Mutations in a minibinder against an Agromyces pyrroline-5-carboxylate reductase domain protein

The target was a pyrroline-5-carboxylate reductase catalytic N-terminal domain-containing protein from Agromyces, or possibly one domain of it: MDVTDRPVIGIFGAGKVGTALARLLVASGYDVFITGSPRQTALELLVSVVAPGARVVTPADLVAQSDVVIVAVPFGKAGTVPWEDFGGRIVVDAMNYWPPVDGHIAAIDDDERSTSEINAARNPLANVVKSLNHLGYHEMEDDSMDAGSPLRRALAVVGDDPDARAVIARLIDDIGFDAVDGGPLANGRALEPGHPAFGRELSASELTTLLSPAAHLAA

The starting design was a 66-residue minibinder: MSPQVKKLIYLLKKYREADNAGDHAEYDRTFDQFMAAFAEANDAEYDDLYRLDERLGDDGVVALAN

Folding the sequences together gives this model.
């Protein structure tokens, strides 16, 4: 264990969300690997322009070298991610199921669990958290502020392992947001599209209120 | 340099200009255009881009689009 170093971050998905997250993380001093399309040469060129400092690797190398994995592919492509290969790593589900964009997916629509609980079932050994999904990628870059600012916005993290939540809470603070610990993974439903927290630039107190049990029931 | 490779370089330049200007709409448009052109390119065109990018050093192929 390297107590003096931050966790190495691997990002699955080199679209607009994944590259924006890579930019934020690199700017905050993280080592970042990123992967996506099987056409690695074009991806390396894209990433060198869009998120300089992040390194394009194969999926296998990303898994081998990353301490934390962020899944930022389009939701309909979640099945292309090698979930079982992540082992017991921390896995951040940054995806959003949005039927007007993704189409209706019966396996999701018919399941009572939140989308991240469904994704977590793909690898029960992983410490899945839901985070980094509920504010738009342009807003995340625009709204990032130093700690202590009274205008600082907040991002939530939910997950069943409190140590995993703490790791991601530090990541949230490092990229310029107040972290809100939202408790168990099931509470991630409150962060999904169509719920009051989604797409809003909120303070920590506002976001905490929206993650409360009373707010979940009102949804 | 093939027309497809020139198109990819042009789109990266437009993306970089939009990003530097803080123009979110143009950022999104040029990103999407690049990804669509990316999907149309053949493997030889991708290899040409990569080899050209390696030869140019620090700024890679983006320097050519300036």
């Amino acid at each position: 264990m390297d107590v003096t170093d931050r966790p190495v971050i691997g990002i699955f998905g080199a679209g607009k969300v994944g590259t924006a997250l890579a930019r934020l993380l690199v700017a905050s001093g993280y080592d970042v690997f990123i992967t996506g399309s099987p056409r690695q040469t074009a991806l390396e060129l894209l990433v060198s322009v869009v998120a300089p400092g992040a390194r394009v690797v194969t999926p296998a190398d990303l898994v081998a070298q990353s301490d934390v994995v962020i899944v930022a592919v389009p939701f309909g492509k979640a099945g292309t991610v090698p979930w079982e290969d992540f082992g017991g790593r921390i896995v951040v589900d940054a995806m959003n199921y949005w039927p007007p964009v993704d189409g209706h997916i019966a396996a999701i629509d018919d399941d009572e669990r939140s989308t991240s609980e469904i994704n977590a079932a793909r690898n029960p050994l992983a410490n899945v958290v839901k985070s980094l999904n509920h504010l738009g990628y342009h807003e995340m870059e625009d709204d990032s502020m130093d700690a202590g600012s009274p205008l600082r916005r907040a991002l939530a993290v939910v997950g069943d392992d409190p140590d995993a939540r703490a790791v991601i809470a530090r990541l949230i603070d490092d990229i310029g947001f107040d972290a809100v610990d939202g408790g168990p993974l099931a509470n991630g439903r409150a962060l999904e599209p169509g719920h009051p927290a989604f797409g809003r630039e909120l303070s920590a107190s506002e976001l905490t209120t929206l993650l409360s049990p009373a707010a979940h029931l009102a949804a | 340099m093939s027309p497809q490779v020139k198109k990819l370089i042009y789109l990266l330049k437009k993306y970089r200009e939009a990003d530097n200007a803080g123009d979110h709409a143009e950022y999104d448009r040029t990103f999407d255009q690049f990804m669509a052109a990316f999907a149309e390119a053949n493997d030889a065109e991708y290899d040409d881009l990569y080899r050209l990018d390696e030869r140019l050093g620090d700024d890679g192929v983006v320097a050519l689009a300036n």

All structures and binding changes described here were computed, not measured.

In the starting model, binder helix 2 ran along the site, with H24, Y27 and D28 near target H138, F31 and D32 against target K16, and F34, M35 and F38 over target L46 and A42. Helix 1 reached target R23, V49 and V50, helix 3 lay by target R39, T41 and L45, and helix 4 touched target V49. Throughout, residues belong to the binder unless identified as the target's.

1. Once F31T was introduced, the predicted interaction with the target weakened sharply relative to the starting design. F31, in the middle of helix 2, had rested against target G15, K16 and V50, and the mutant could not be placed reliably. Glycine leaves backbone exposed for a flat ring to cover, and a small, polar threonine probably could not fill that space.

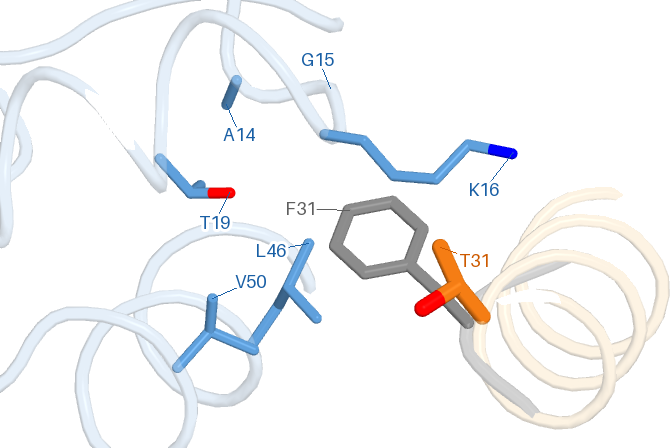
F31T overlaid on the earlier pose near target G15, K16 and V50, with the old side chain gray, the new one orange and target residues blue. Dashes in these pictures mark polar contacts in a single prediction; the discussion ignores those that don't recur across predictions.

2. Compared with the starting design, the binder carrying D28I/Y50M showed a large loss of predicted affinity. D28 on helix 2 had hydrogen-bonded to target Y137 and H138, while Y50 on helix 3 had leaned on target T41. No convincing binding mode remained. Isoleucine cannot make the aspartate's hydrogen bonds, a plausible cause, although the two mutations were not separated.

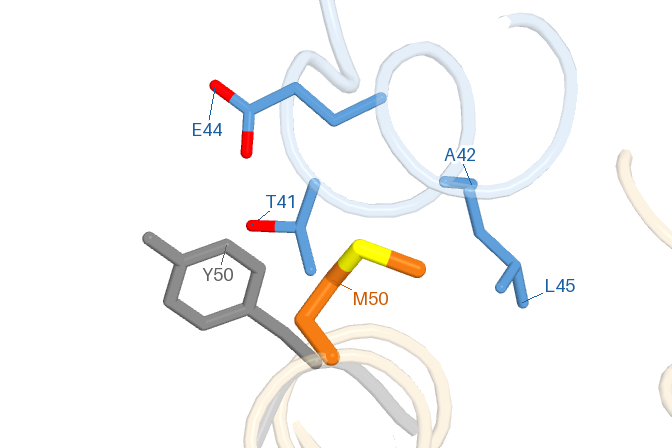
Y50M overlaid on the earlier pose, beside target T41, A42, E44 and L45.

3. The modelled grip of the Y27F mutant on the target loosened. Y27 on helix 2 had lain against target H138, and with phenylalanine there the binder's position became uncertain. Only the hydroxyl was removed, which suggests that it mattered, though the starting contacts showed no hydrogen bond to explain why.

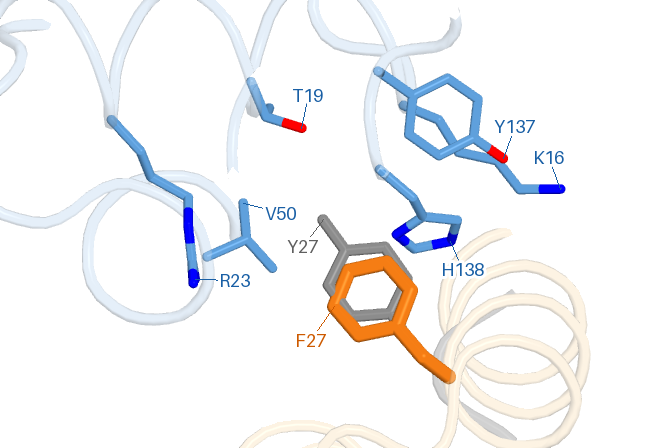
Y27F with target K16, R23, V50, Y137 and H138.

4. For V61M, the predicted outcome was better engagement of the target. V61 on helix 4 had made no persistent contact, whereas methionine just grazed target L45, S48 and V49. Its longer, flexible side chain may have begun to cover this largely hydrophobic patch, though such light contact is a thin explanation. This mutant became the best design so far.

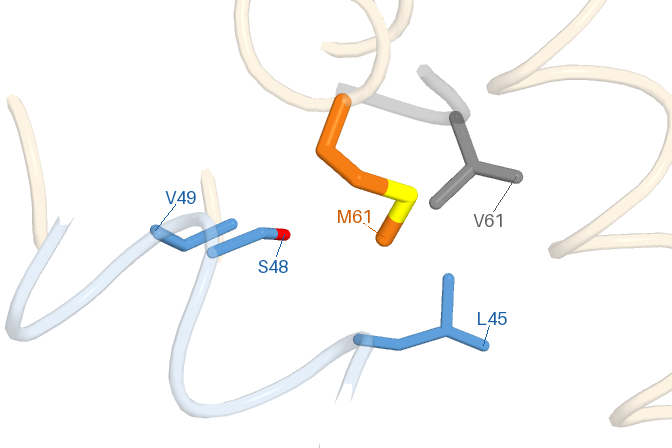
V61M beside target L45, S48 and V49.

5. With R16L/D32P/F38V added to the V61M design, the computed interaction became much weaker. R16 on helix 1 had touched target V49, and on helix 2, D32 had formed a salt bridge with target K16 while F38 covered target A42. The mutant found no dependable placement. Proline removes the charge and tends to disrupt a helix, and valine lacks the ring's reach, but the blame could not be apportioned.

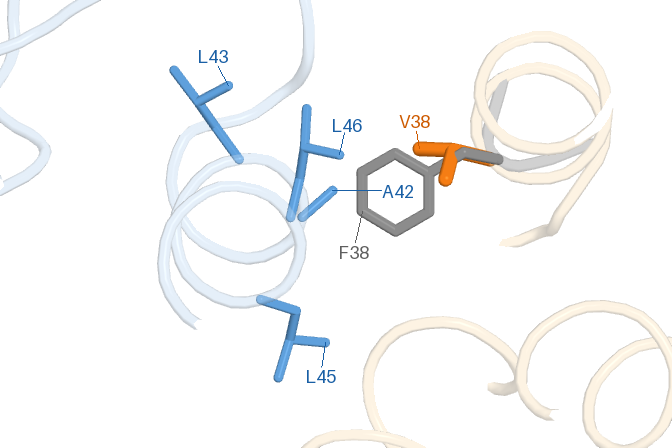
F38V overlaid on the earlier pose, with target A42, L43, L45 and L46.

6. Against the best design so far, the binder carrying R16E/Y27F/Y50R lost a great deal of predicted affinity. The original side chains had met target V49, H138 and L45, respectively, and the new complex was too uncertain to interpret. Y27F had already been unfavorable alone, so it probably contributed.

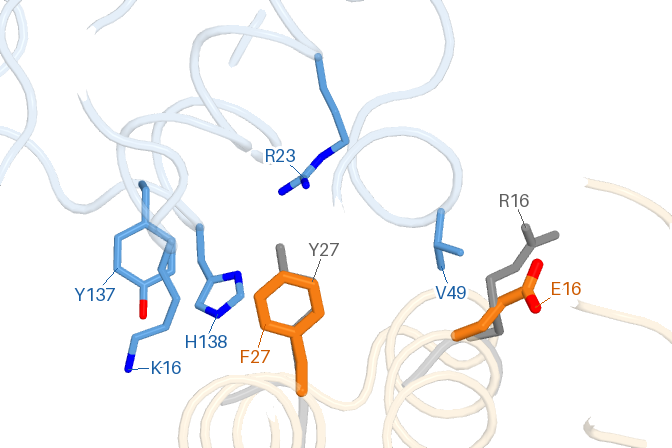
Y27F and R16E with target K16, R23, V49, Y137 and H138.

7. The hold of the R16E/D19A/L49K mutant on the target was predicted to slacken. Helix 1 lost both the contact of R16 with target V49 and the salt bridge from D19 to target R23, and helix 3 lost the packing of L49 against target L45. The binder adopted a different pose, in which none of the new side chains engaged the target consistently.

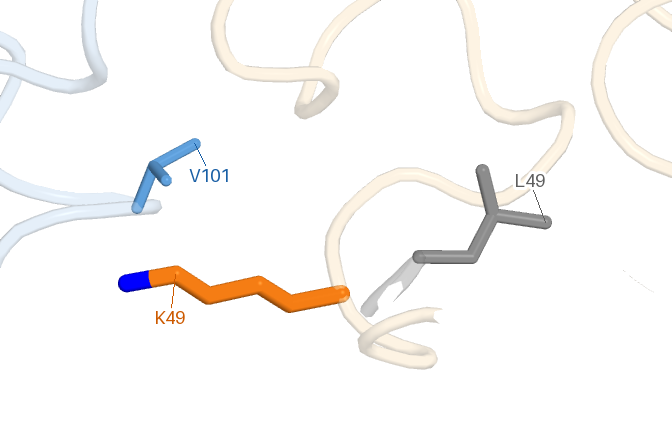
L49K near target V101, with the old binder overlaid on the new pose.

8. The computed result of D28L/L49I was a large loss of engagement. D28 had hydrogen-bonded to target Y137 and H138, and L49 had touched target L45; the mutant had no well-defined position. Since leucine to isoleucine is a modest change, a second hydrophobic replacement of D28 was the likelier culprit.

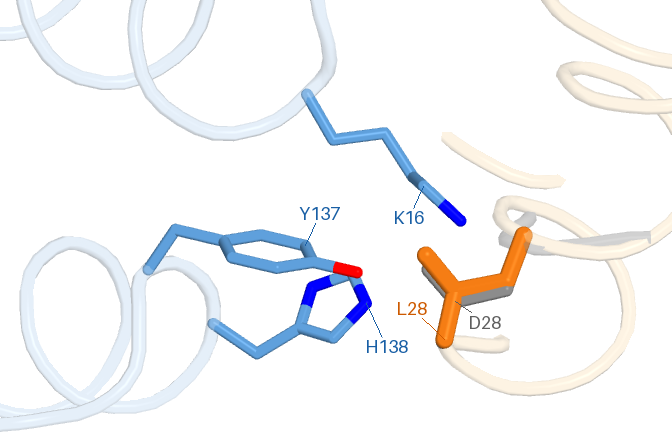
D28L overlaid on the earlier pose, facing target K16, Y137 and H138.

9. After D19P/D43N/L49D was introduced, the predicted interaction stayed about as strong as before. The salt bridges from D19 to target R23 and from D43, on helix 3, to target R39 disappeared. In an altered pose, P19 brushed target D142, and position 49 traded target L45 for target S37. These contacts did not explain why so much change cost so little. The V61M design remained the best so far.

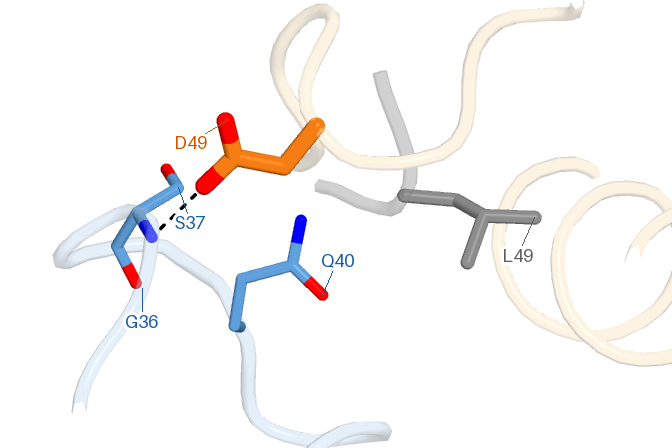
L49D near target G36, S37 and Q40, with the old binder overlaid on the new pose.

10. Relative to the best design so far, the binder carrying D58I gained predicted affinity. D58 on helix 4 had had no stable partner on the target, while isoleucine settled against target V49. Offering that valine a hydrocarbon neighbor in place of a carboxylate, which is costly to bury, probably extended the hydrophobic interface. D58I was carried forward with V61M.

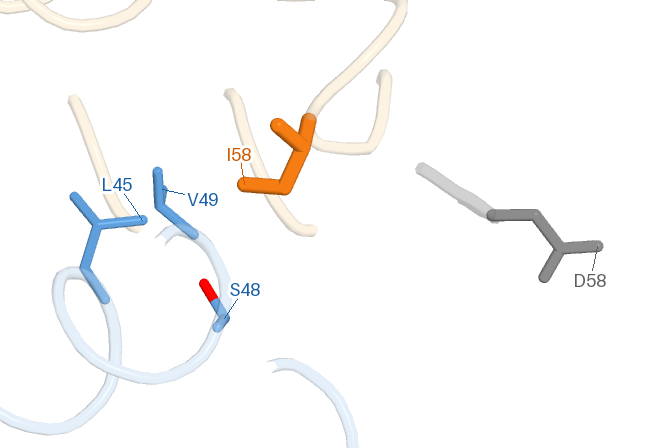
D58I by target L45, S48 and V49, with the old binder overlaid on the new pose.

11. The modelled grip of the D53Y mutant neither tightened nor loosened appreciably. D53 on helix 3 had touched target L45. Tyrosine kept that contact and added packing and a hydrogen bond with target S48. An exposed hydrogen bond often merely replaces one to water, which may be why the additions brought no clear benefit. The mutant was set aside.

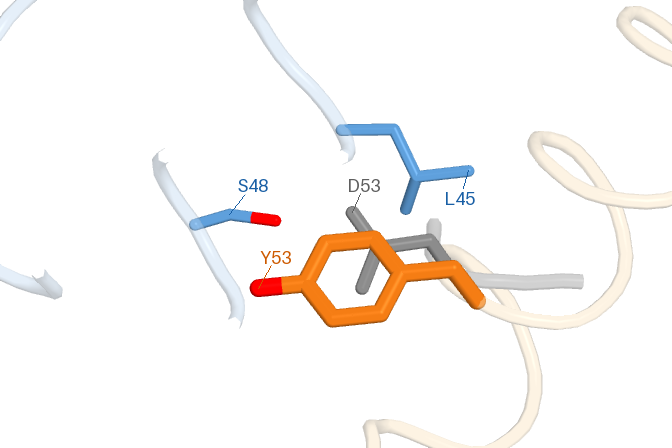
D53Y beside target L45 and S48.

12. For L12F/Y15F/D28P, the predicted outcome was a severe loss of engagement. On helix 1, F12 still met target V49, and F15 retained target V49 and V50 but lost the hydrogen bond to target R23. P28 touched target H138 without the aspartate's hydrogen bonds, and H24 and Y27 stopped packing against that histidine. Y27 gained a bond to target R23, while F31 exchanged target G15 for target Y137. This rearrangement along helix 2 pointed to the proline, without isolating it.

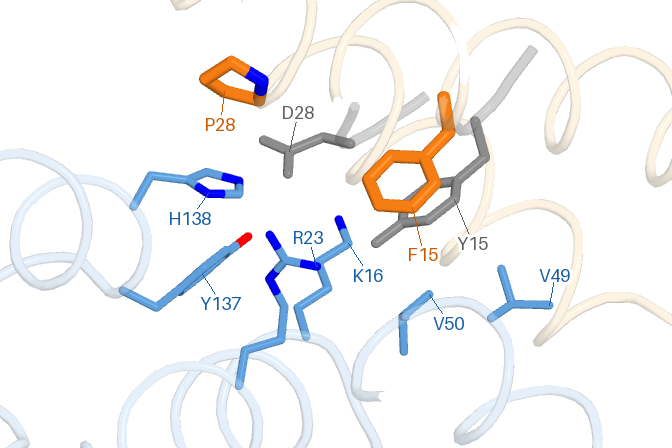
Y15F and D28P with target K16, R23, V49, V50, Y137 and H138.

13. Once Y15L/Y50R was introduced, the computed interaction strengthened. L15 kept only the contact with target V50, giving up target V49 and R23. Y50 had by now no regular contact, whereas R50 reached target T41. Elsewhere, L12 gained target L46 as M35 lost it, H24 hydrogen-bonded to target H138, and Y27 met target V50. The smaller leucine may have let its neighbors settle closer, though either mutation could have been responsible. Both were kept.

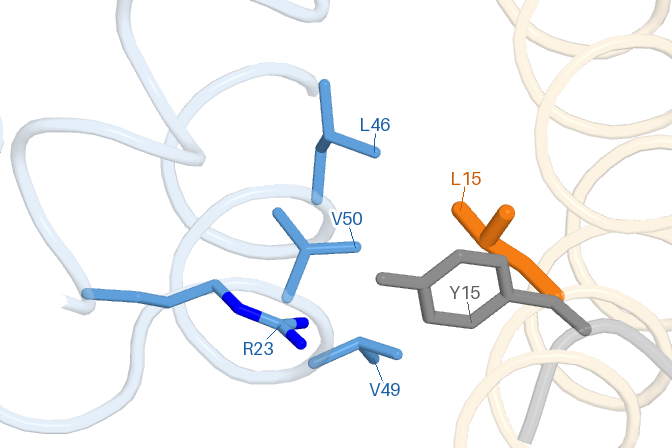
Y15L with target R23, L46, V49 and V50.

14. In comparison to that design, the binder carrying D19L/F38W/D53Y showed higher predicted affinity. L19 replaced the salt bridge with packing against target R23 and V50, plausibly exploiting the arginine's aliphatic stem. W38 kept target R39 and A42 and swapped target S37 for target T41, while Y53 lay on target L45. Y27 gained a hydrogen bond to target R23, I58 reached target S48, and L12 left target L46. D53Y had been neutral earlier, hinting that the other mutations mattered more. All three were carried forward.

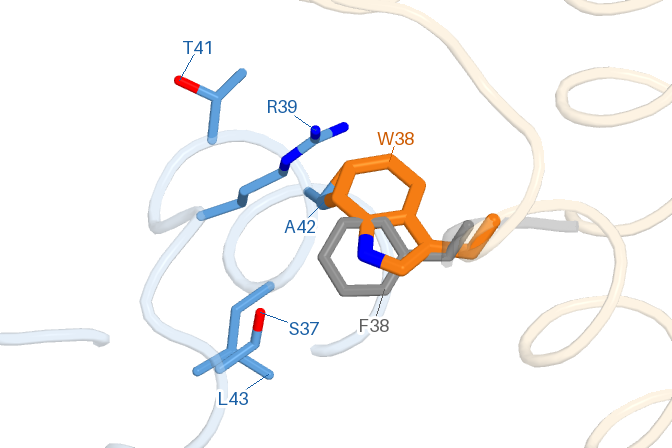
F38W among target S37, R39, T41 and A42.

15. The hold of the R16F/D28F/R50T mutant was predicted to loosen greatly. F16 and T50 preserved the contacts with target V49 and T41. F28 leaned on target K16 and Y137 but could not hydrogen-bond, and target H138 lost its bonds from D28 and H24 as well as its packing with Y27. Disruption of this polar cluster was the most likely cause, and the mutant was dropped.

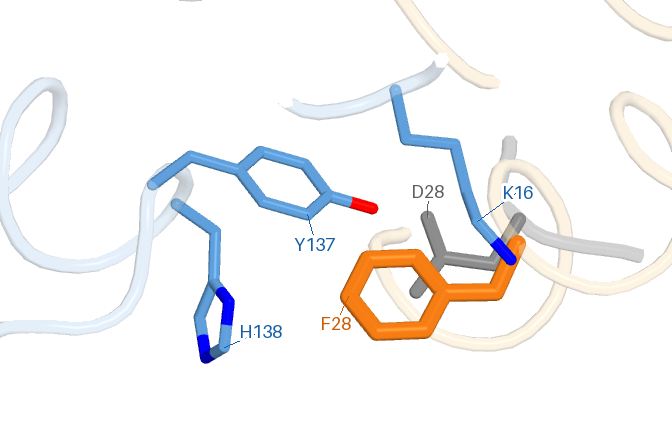
D28F facing target K16, Y137 and H138.

16. The computed result of L8V/W38F/Y46G was improved engagement. Position 8 on helix 1 made no lasting target contact with either side chain. The restored F38 kept target R39, T41 and A42, adding target L45 and a backbone hydrogen bond to target R39. Y46 on helix 3 had bonded to and lain against that arginine, whereas G46 only skimmed target R39 and T41. Y53 also gained target S48. Less bulk may have allowed a closer fit, but no mutation was tested alone. All three were retained.

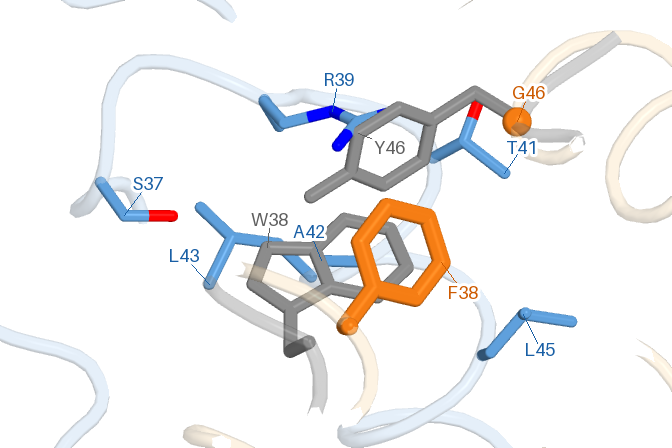
W38F and Y46G with target R39, T41, A42 and L45.

The best design overall carried L8V/Y15L/D19L/Y46G/Y50R/D53Y/D58I/V61M. Its interface was modelled with confidence, and it was predicted to bind far better than the start.

Its sequence was: MSPQVKKVIYLLKKLREALNAGDHAEYDRTFDQFMAAFAEANDAEGDDLRRLYERLGIDGMVALAN

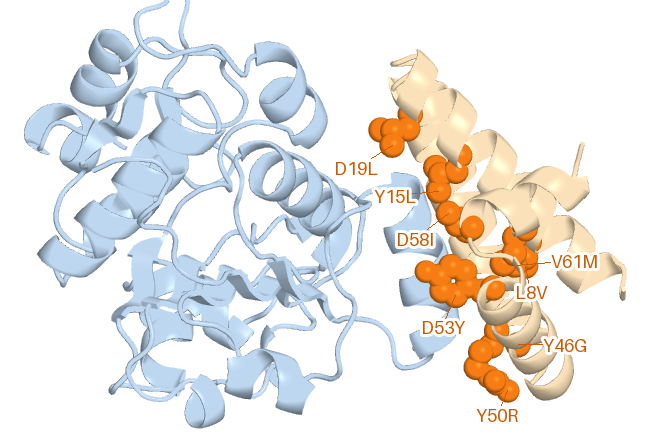
The whole final complex, with the target pale blue, the binder pale orange and side chains that differ from the start as orange spheres.

Taken together, the predictions favored a polar cluster on helix 2, with H24 bonding to target H138 and D142, D28 to target Y137 and H138, and the tyrosine at 27 to target R23, while an acidic D32 paired with target K16. They favored aromatic rings further along: F31 over target G15 and K16, F34 on target L46, and F38 between target R39 and L45. Around target L45, V49 and V50, they preferred hydrophobic cover, supplied by L12, L15, L19, I58 and M61, with the last two supported by single mutations. Positions 50 and 53 appeared more permissive, and the salt bridge from position 19 was dispensable.

The predictions argued against shrinking F31 to a small polar residue or removing the Y27 hydroxyl. They also disfavored proline within helix 2 and nonpolar replacements for D28: although those changes always came with others, every mutant carrying one was expected to bind far more weakly.